# Shaping a minibinder against a Rhodococcus integration host factor-like protein

An arginine projecting from a helix dominates this binding site, offering a charged tip for salt bridges and a long stalk for packing. It belongs to the target, an integration host factor-like helix-two turn-helix domain-containing protein from Rhodococcus, of which the sequence below may be a single domain.

Target sequence: MPDLSAEQRADARRVALEARTVRARALTEISAGRWTVPRLLAAAQAERALARTKVEAVLRALPGVGPVGSRVLLARAGIAENRRVGALTERQRRSLTEITEYPIRWRSDRIG

Starting minibinder, 91 residues: MSAREEARRLYRELAPKVDKLYDFLDYYEAKAEEIGDPDAPEVQELKEALKAYYEKLLPKFERLRELYREIGGEINSTEFDIDLREFEEVL

Predicted complex (target, then binder):
Amino acid sequence: MPDLSAEQRADARRVALEARTVRARALTEISAGRWTVPRLLAAAQAERALARTKVEAVLRALPGVGPVGSRVLLARAGIAENRRVGALTERQRRSLTEITEYPIRWRSDRIG
Amino acid sequence: MSAREEARRLYRELAPKVDKLYDFLDYYEAKAEEIGDPDAPEVQELKEALKAYYEKLLPKFERLRELYREIGGEINSTEFDIDLREFEEVL
């Protein structure tokens, strides 16, 4: 790791926590069914903290999708587990939208 | 050690470091925006630290891609693939 001062590390943690809070609010909207995945993708265009949300986390927030289910959906969409929303290619955005438009078909078994 | 075992082990090592890279990138960008001067010493210090950490990891990212190709995964097959384009654009 690079040598950051203790003050810089504390500052970085604060920035990370603020970003995490923004992402958590959006993920709550997904879990509640109030947002669709395309809605979150659109919001991320104007919000850097949302753009840096892992696609895996978005999928895991969907009702009925757990850790195994999210990995299955990622594989089907051709998206790496570490990929963030803002870094999706056009093809990946389209694929993710298609996969999440049919949640019953993509709902994993009771593992998640 | 099989290529698949080595790839999984390397991915487990690298994945949390990618998370750290993104946290670092967020901090660098937040500080640059706060100061409003990309040439400011504090901003440059953070950029160089981020670059050094990124460059230290590059050989392992390259090794992981080689392993995944060897085990018969397509380059676009996504288990263990790690996307670095955002860092290449900044650094």

All structures and changes in binding described here are computed predictions, not laboratory measurements.

That arginine is target Arg52. Tyr22 and Leu25 of the binder's first helix lie against it, while binder Asp26, Glu29 and Glu86 pair with its charge. The first helix also sets Asp19 against target Lys54 and Arg84, and Tyr27 against target Asp11 and Ala12. The binder's second helix meets the target's N terminus, and its later segments reach a loop spanning target Ala80 to Arg83.

Each mutant is made from, and compared with, the best design so far, called the template. Residues belong to the binder unless labelled as the target's.

## Mutant 1

Changing tyrosine 11 to lysine, tyrosine 27 to leucine and aspartate 81 to glycine gives a design that ranks far worse. No reliable bound arrangement emerges. In the template, Tyr11 and Asp81 only graze the target loop, whereas Tyr27 rests on target Asp11 and Ala12. Losing that ring is a plausible cause, although the substitutions cannot be separated.

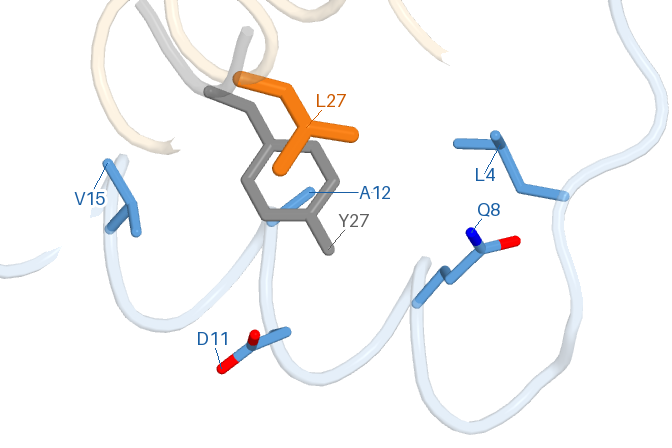
Tyrosine 27 to leucine, overlaid on the template's pose near target Asp11, Ala12 and Val15, with the old side chain gray, the new one orange and target residues blue. Each close-up shows one of several predicted models, with close polar atoms joined by dashes; only those that persist from model to model count as bonds in the text.

## Mutant 2

With tyrosine 53 to tryptophan, aspartate 83 to tyrosine and glutamate 86 to leucine, the modelled interface deteriorates. The binder docks differently, with Trp53 on target Met1 but off target Pro2, and Leu86 against target Arg20. The salt bridges from Asp83 to target Arg83 and from Glu86 to target Arg52 disappear. Removing both acids may make the binder less suited to this basic surface, but the shift obscures each one's part.

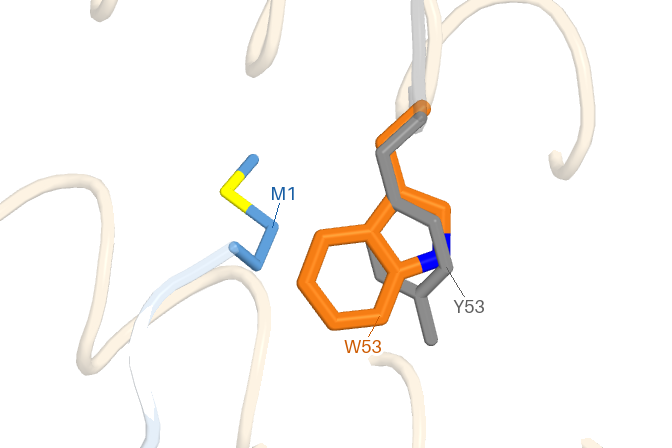
Tyrosine 53 to tryptophan beside target Met1, with the old binder overlaid on the new pose.

## Mutant 3

The single substitution alanine 15 to valine is predicted to bind better and becomes the template. Alanine, in the first helix, makes no lasting contact, while the branched valine just reaches target Lys54 and Asn82. Tyr11 gains a hydrogen bond to target Asn82, and Tyr27 extends its packing to target Val15. The added bulk may help seat the whole helix.

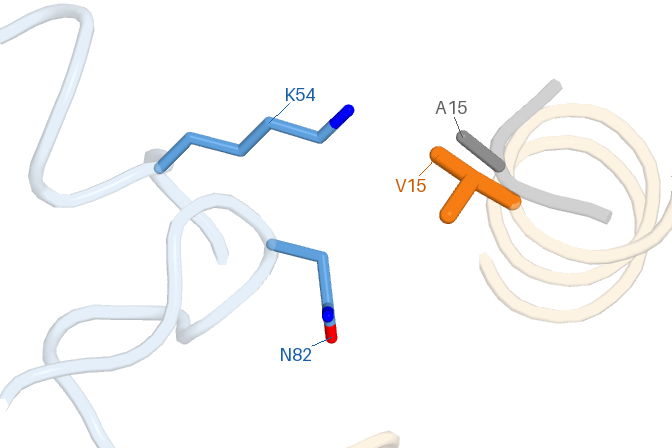
Alanine 15 to valine, with target Lys54 and Asn82.

## Mutant 4

Tyrosine 27 to isoleucine comes out behind in the prediction. The tyrosine hydrogen-bonds to target Asp11 and spreads over target Asp11, Ala12 and Val15, whereas isoleucine covers only the alanine. Glu34 gains a salt bridge to target Arg14, but Tyr53 leaves target Pro2 and Asp81 loses a backbone hydrogen bond to target Asn82. Hydrophobicity alone seems insufficient on a patch that suits a broad ring with a polar tip.

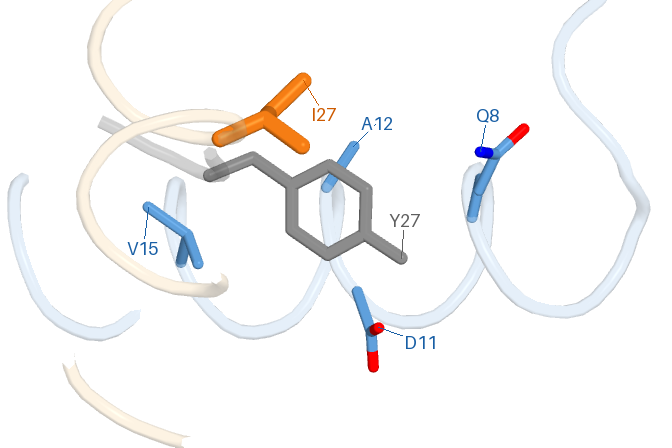
Tyrosine 27 to isoleucine, with target Gln8, Asp11, Ala12 and Val15.

## Mutant 5

Aspartate 19 to alanine, threonine 78 to serine and glutamate 86 to aspartate are together predicted to destabilize the complex severely. The binder can no longer be placed with confidence. Alanine cannot replace the salt bridges from Asp19 to target Lys54 and Arg84, which makes it a likely culprit. However, Thr78, on target Gly78 to Ala80, and Glu86, paired with target Arg52, are trimmed as well.

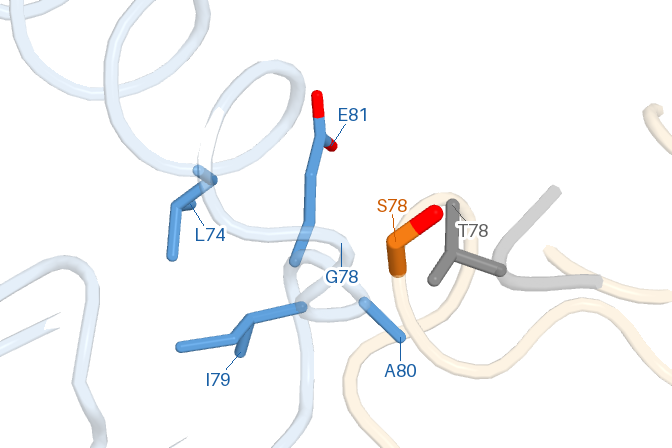
Threonine 78 to serine, overlaid on the template's pose near target Gly78, Ile79 and Ala80.

## Mutant 6

After leucine 46 to glycine, the design ranks far worse. This second-helix leucine only brushes target Leu4 and Gln8, and the glycine scarcely reaches target Pro2, so the damage is probably indirect. Removing a large hydrophobic side chain and loosening the backbone could disturb how the binder's helices pack. Contacts do rearrange: Tyr28 settles on target Pro2, Leu25 leaves target Arg52, and Tyr27 loses its hydrogen bond to target Asp11 and its packing on target Val15.

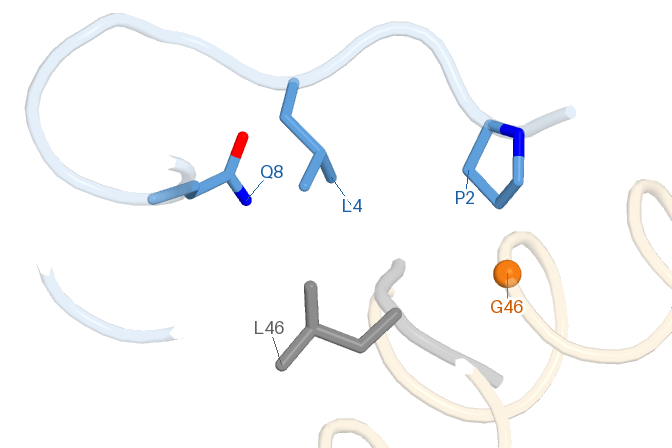
Leucine 46 to glycine, with target Pro2, Leu4 and Gln8.

## Mutant 7

Combining glutamate 33 to glutamine, tyrosine 53 to aspartate and isoleucine 82 to tyrosine yields a mutant predicted to bind worse. Neutral Gln33 gives up the salt bridge to target Arg48, and Asp53 retains little of the ring's packing on target Met1 and Pro2. Tyr82 reaches target Ala87, but Thr78 lifts off target Gly78 to Ala80. The new packing apparently fails to offset these combined changes.

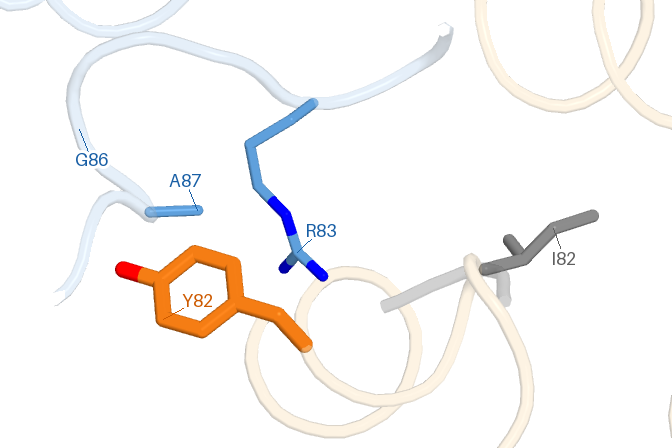
Isoleucine 82 to tyrosine near target Arg83, Gly86 and Ala87, with the old binder overlaid on the new pose.

## Mutant 8

Arginine 85 to tyrosine with glutamate 86 to arginine, both in the fourth helix, makes the modelled interface deteriorate sharply. No dependable pose remains. Tyrosine removes a like charge near target Arg83, but also the side chain that hydrogen-bonds to the backbone of target Ala87. Arg86 puts a positive charge where an acid pairs with target Arg52 in the template, so repulsion may contribute.

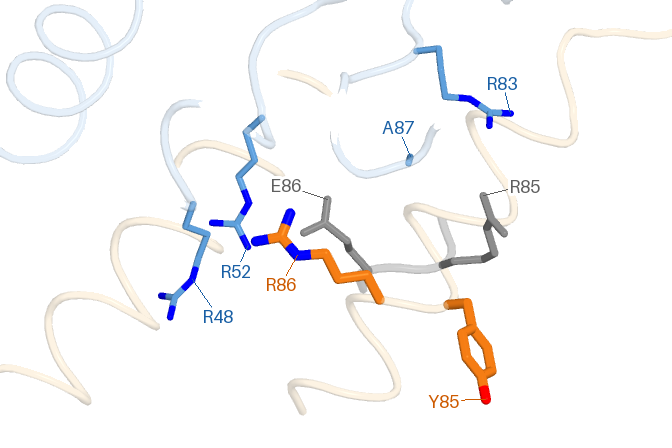
Arginine 85 to tyrosine and glutamate 86 to arginine, overlaid on the template's pose near target Arg48, Arg52, Arg83 and Ala87.

## Mutant 9

The mutant carrying valine 15 to glutamate, tyrosine 22 to histidine and leucine 46 to alanine comes out far behind in the prediction. The binder shifts, and none of the new side chains holds a steady contact. Packing by Tyr22 on target Arg52 and Arg84 is lost, along with the light touch of Val15. Given mutant 6, shrinking Leu46 could also explain much of the decline.

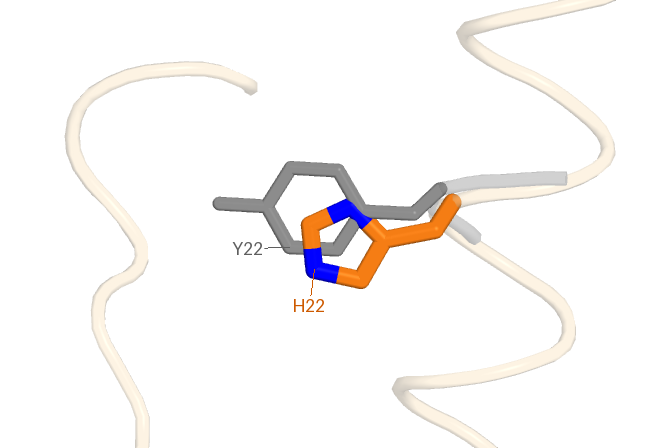
Tyrosine 22 to histidine, with the old binder overlaid on the new pose and no target residue close enough to draw.

## Mutant 10

Phenylalanine 24 to isoleucine, leucine 25 to alanine and aspartate 26 to glutamate leave the ranking essentially unchanged, and the template stays. Position 24 moves from target Pro2 and Leu4 to target Met1, Ala25 hardly reaches target Arg52, and Tyr53 loses its packing on the target's N terminus. The longer Glu26 lies along target Arg52 and pairs with target Arg23 instead. Keeping an acid among these arginines may balance the lost packing.

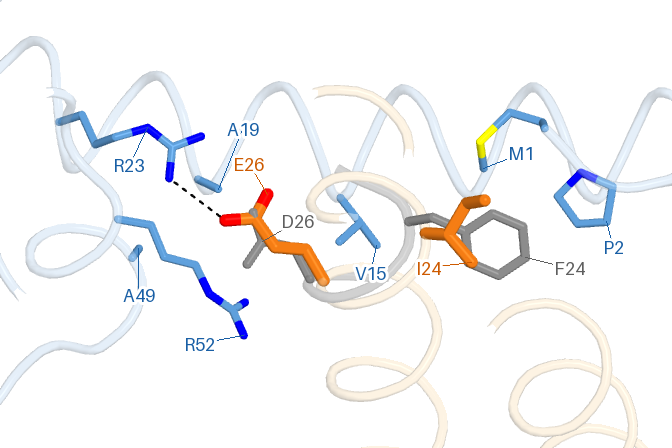
Aspartate 26 to glutamate and phenylalanine 24 to isoleucine, with target Met1, Pro2, Arg23 and Arg52.

## Mutant 11

With tyrosine 27 to lysine, threonine 78 to phenylalanine and arginine 85 to phenylalanine, the design is predicted to bind far worse. Its placement becomes uncertain. Lysine lacks the ring that covers target Asp11, Ala12 and Val15, and Phe85 cannot donate a side-chain hydrogen bond to target Ala87. Phe78 may also crowd target Gly78 to Ala80, so the cause remains open.

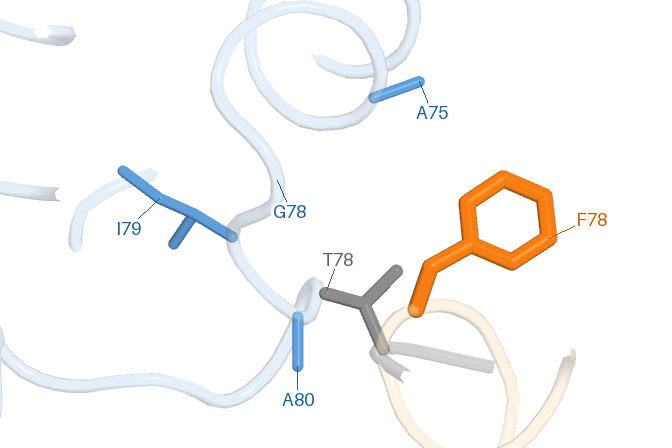
Threonine 78 to phenylalanine, overlaid on the template's pose near target Ala75, Gly78, Ile79 and Ala80.

## Mutant 12

Tyrosine 53 to arginine comes out level in the prediction and is not kept. Packing on target Met1 and Pro2 gives way to glancing contact with target Pro2 and Leu4. Phe24 also leaves target Pro2, and Tyr27 loses its hydrogen bond to target Asp11. Neither that bond nor a ring at position 53 appears essential.

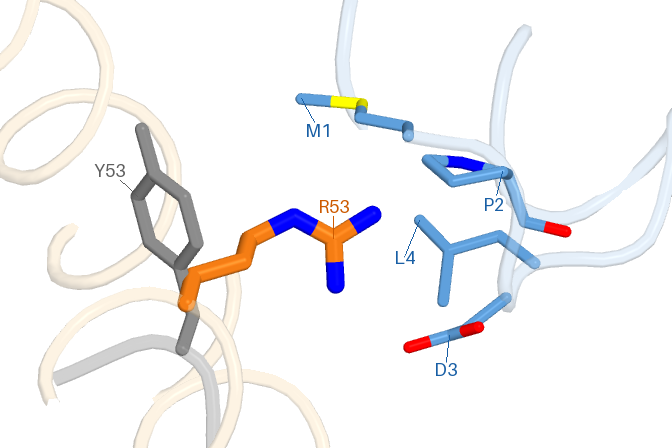
Tyrosine 53 to arginine, with target Met1, Pro2, Asp3 and Leu4.

## Mutant 13

Pairing tyrosine 53 to arginine with glutamate 86 to proline ranks better, and both enter the template. Since Arg53 alone is neutral, the gain points to Pro86, at least in this combination. The contacts do not explain it: proline gives up the salt bridge to target Arg52 without a replacement, and Arg85 loses its hydrogen bond to target Ala87. Proline's constrained backbone may reshape the fourth helix favorably.

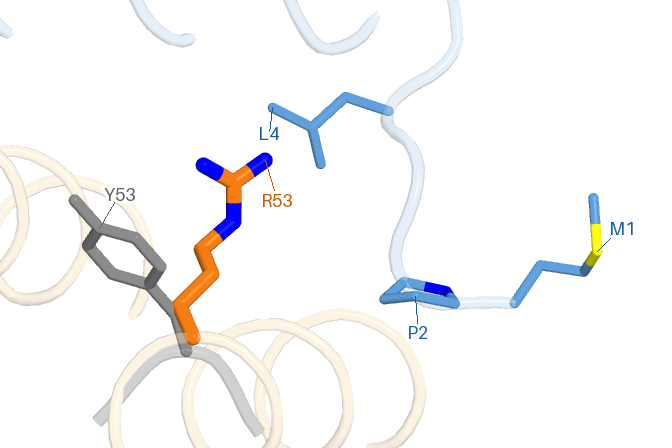
Tyrosine 53 to arginine, with target Met1, Pro2 and Leu4.

## Mutant 14

With glutamate 33 to arginine, threonine 78 to methionine and glutamate 79 to lysine, the modelled interface improves, and all three are carried forward. Arg33 forfeits the salt bridge to target Arg48, and Met78 only skims target Ala80. Where Glu79 has no steady partner, however, Lys79 lies against target Glu81 and forms a backbone-to-backbone hydrogen bond with it. Reversing the charge may let the third helix approach this acidic spot, although no mutant isolates that effect.

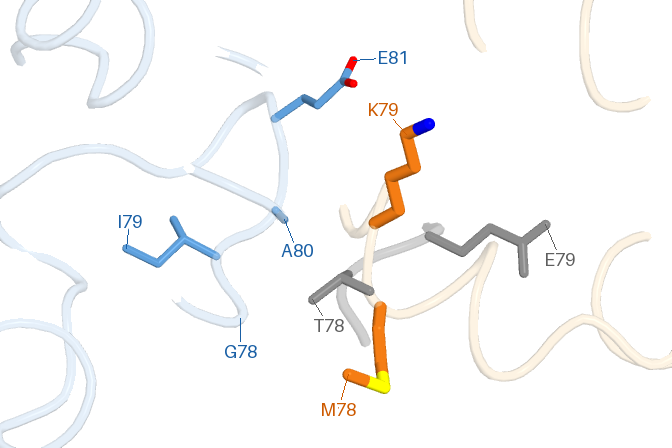
Threonine 78 to methionine and glutamate 79 to lysine, with target Gly78, Ile79, Ala80 and Glu81.

## Mutant 15

Leucine 25 to phenylalanine plus lysine 31 to glutamate is predicted to bind about as well as the template, which is retained. Phe25 only brushes target Arg48 and Arg52, and Glu31 loses the salt bridge to target Asp11. Asp26 picks up target Arg48 as Glu29 releases target Arg52, suggesting that these charges can change partners at little cost.

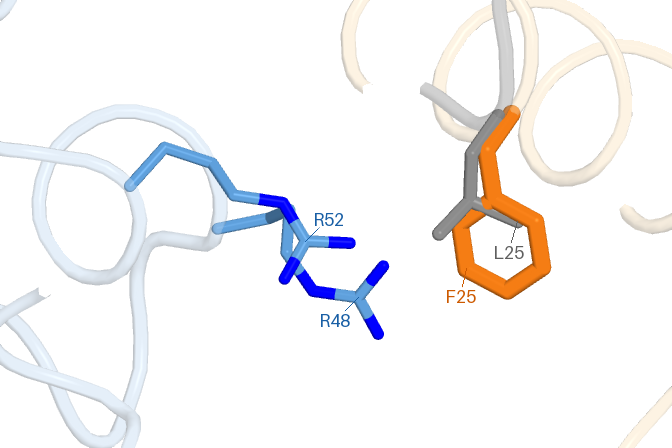
Leucine 25 to phenylalanine, with target Arg48 and Arg52.

## Mutant 16

Leucine 25 to isoleucine ranks about the same and is not adopted. Either side chain makes only slight contact with target Arg52. The acids rearrange as in mutant 15, and Ala49 slips off target Pro2. Position 25 seems to lie at a tolerant edge of the interface.

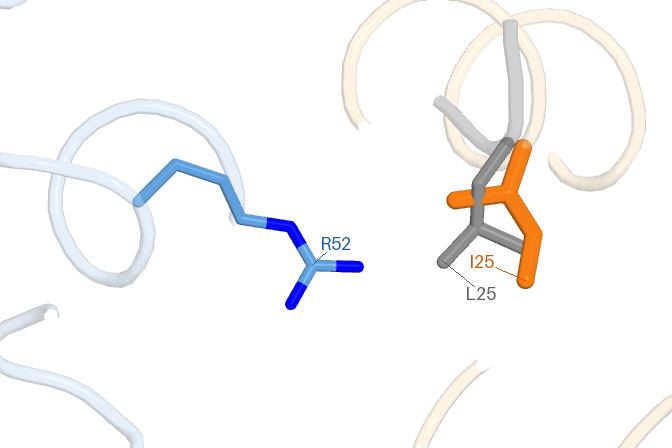
Leucine 25 to isoleucine beside target Arg52.

## Mutant 17

Aspartate 26 to asparagine with leucine 46 to methionine is predicted to destabilize the complex greatly. No convincing pose is found. Asp26 both lies against target Arg52 and pairs with its charge, and asparagine keeps the shape but cannot form the salt bridge. This is an attractive explanation, yet position 46 is sensitive too, so methionine may share the blame.

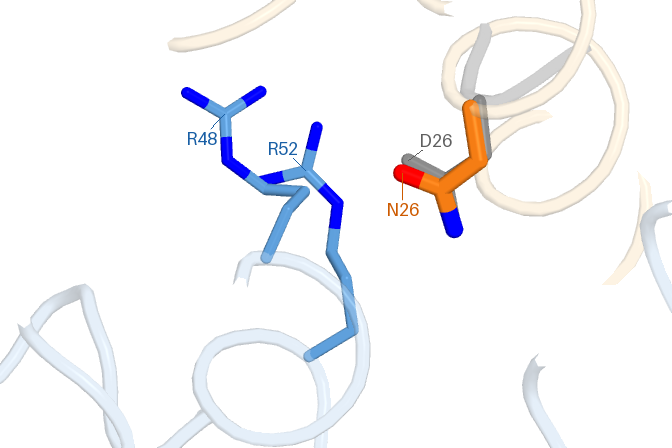
Aspartate 26 to asparagine, overlaid on the template's pose near target Arg48 and Arg52.

## Mutant 18

Glutamate 42 to arginine and lysine 79 to asparagine put the design far behind in the prediction. Position 42 grazes target Gln8 either way. Asn79 trades target Glu81 for packing on target Ala80 and a hydrogen bond to the backbone of target Ile79. Meanwhile, Asp26 loses its packing on target Arg52, and Lys31 nears the like charge of target Arg14. This fits a useful role for Lys79, though the charge reversal at position 42 could also matter.

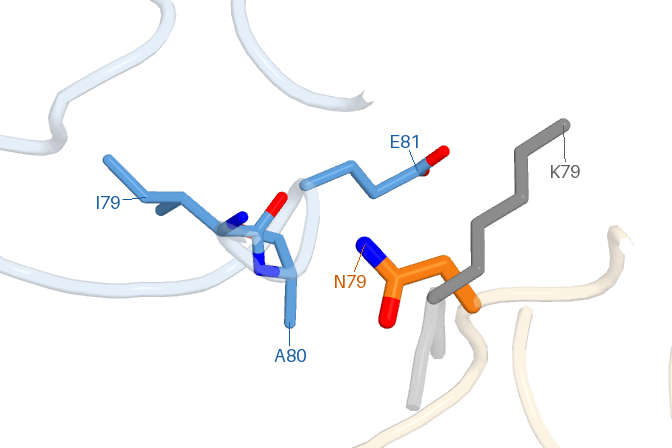
Lysine 79 to asparagine, with target Ile79, Ala80 and Glu81.

## What the predictions favor

The best design is mutant 14, which ranks far better than the start and has a confidently predicted interface. It carries Val15, Arg33, Arg53, Met78, Lys79 and Pro86.

Final sequence: MSAREEARRLYRELVPKVDKLYDFLDYYEAKAREIGDPDAPEVQELKEALKARYEKLLPKFERLRELYREIGGEINSMKFDIDLRPFEEVL

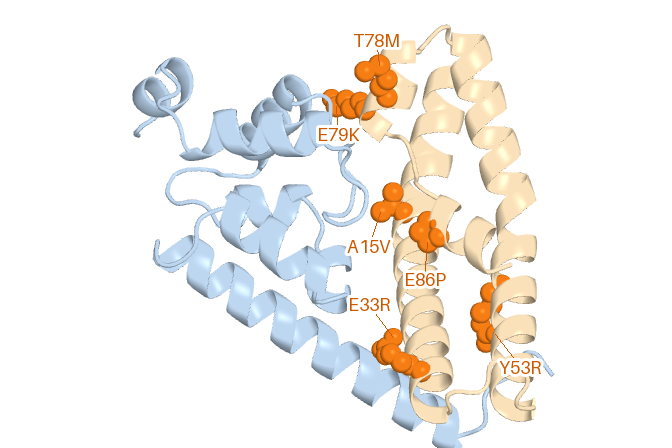
The whole final complex, with the target pale blue, the binder pale orange and side chains that differ from the start as orange spheres.

The predictions favor a first helix that presents acids to the target's basic patch: Asp19 to target Lys54 and Arg84, Asp26 to target Arg52, and Glu29 to target Arg48 and Arg52. Aromatic rings supply the packing, with Tyr22 on target Arg52 and Arg84, Phe24 on target Leu4, and Tyr27 across target Asp11, Ala12 and Val15. Single substitutions support tyrosine at position 27, a small branched side chain at 15 and retaining leucine at 46. The case for Asp19, Tyr22, an acid at 26 and Lys79 beside target Glu81 rests on contacts and combined substitutions. Position 25 accepts varied hydrophobic residues, position 53 accepts tyrosine or arginine, and proline is favored at 86 alongside Arg53.

The predictions argue against replacing the ring of Tyr27 or cutting back Leu46, even though the latter hardly meets the target. Less certainly, they disfavor neutralizing Asp19 or Asp26, giving up Lys79, or placing a positive charge opposite target Arg52.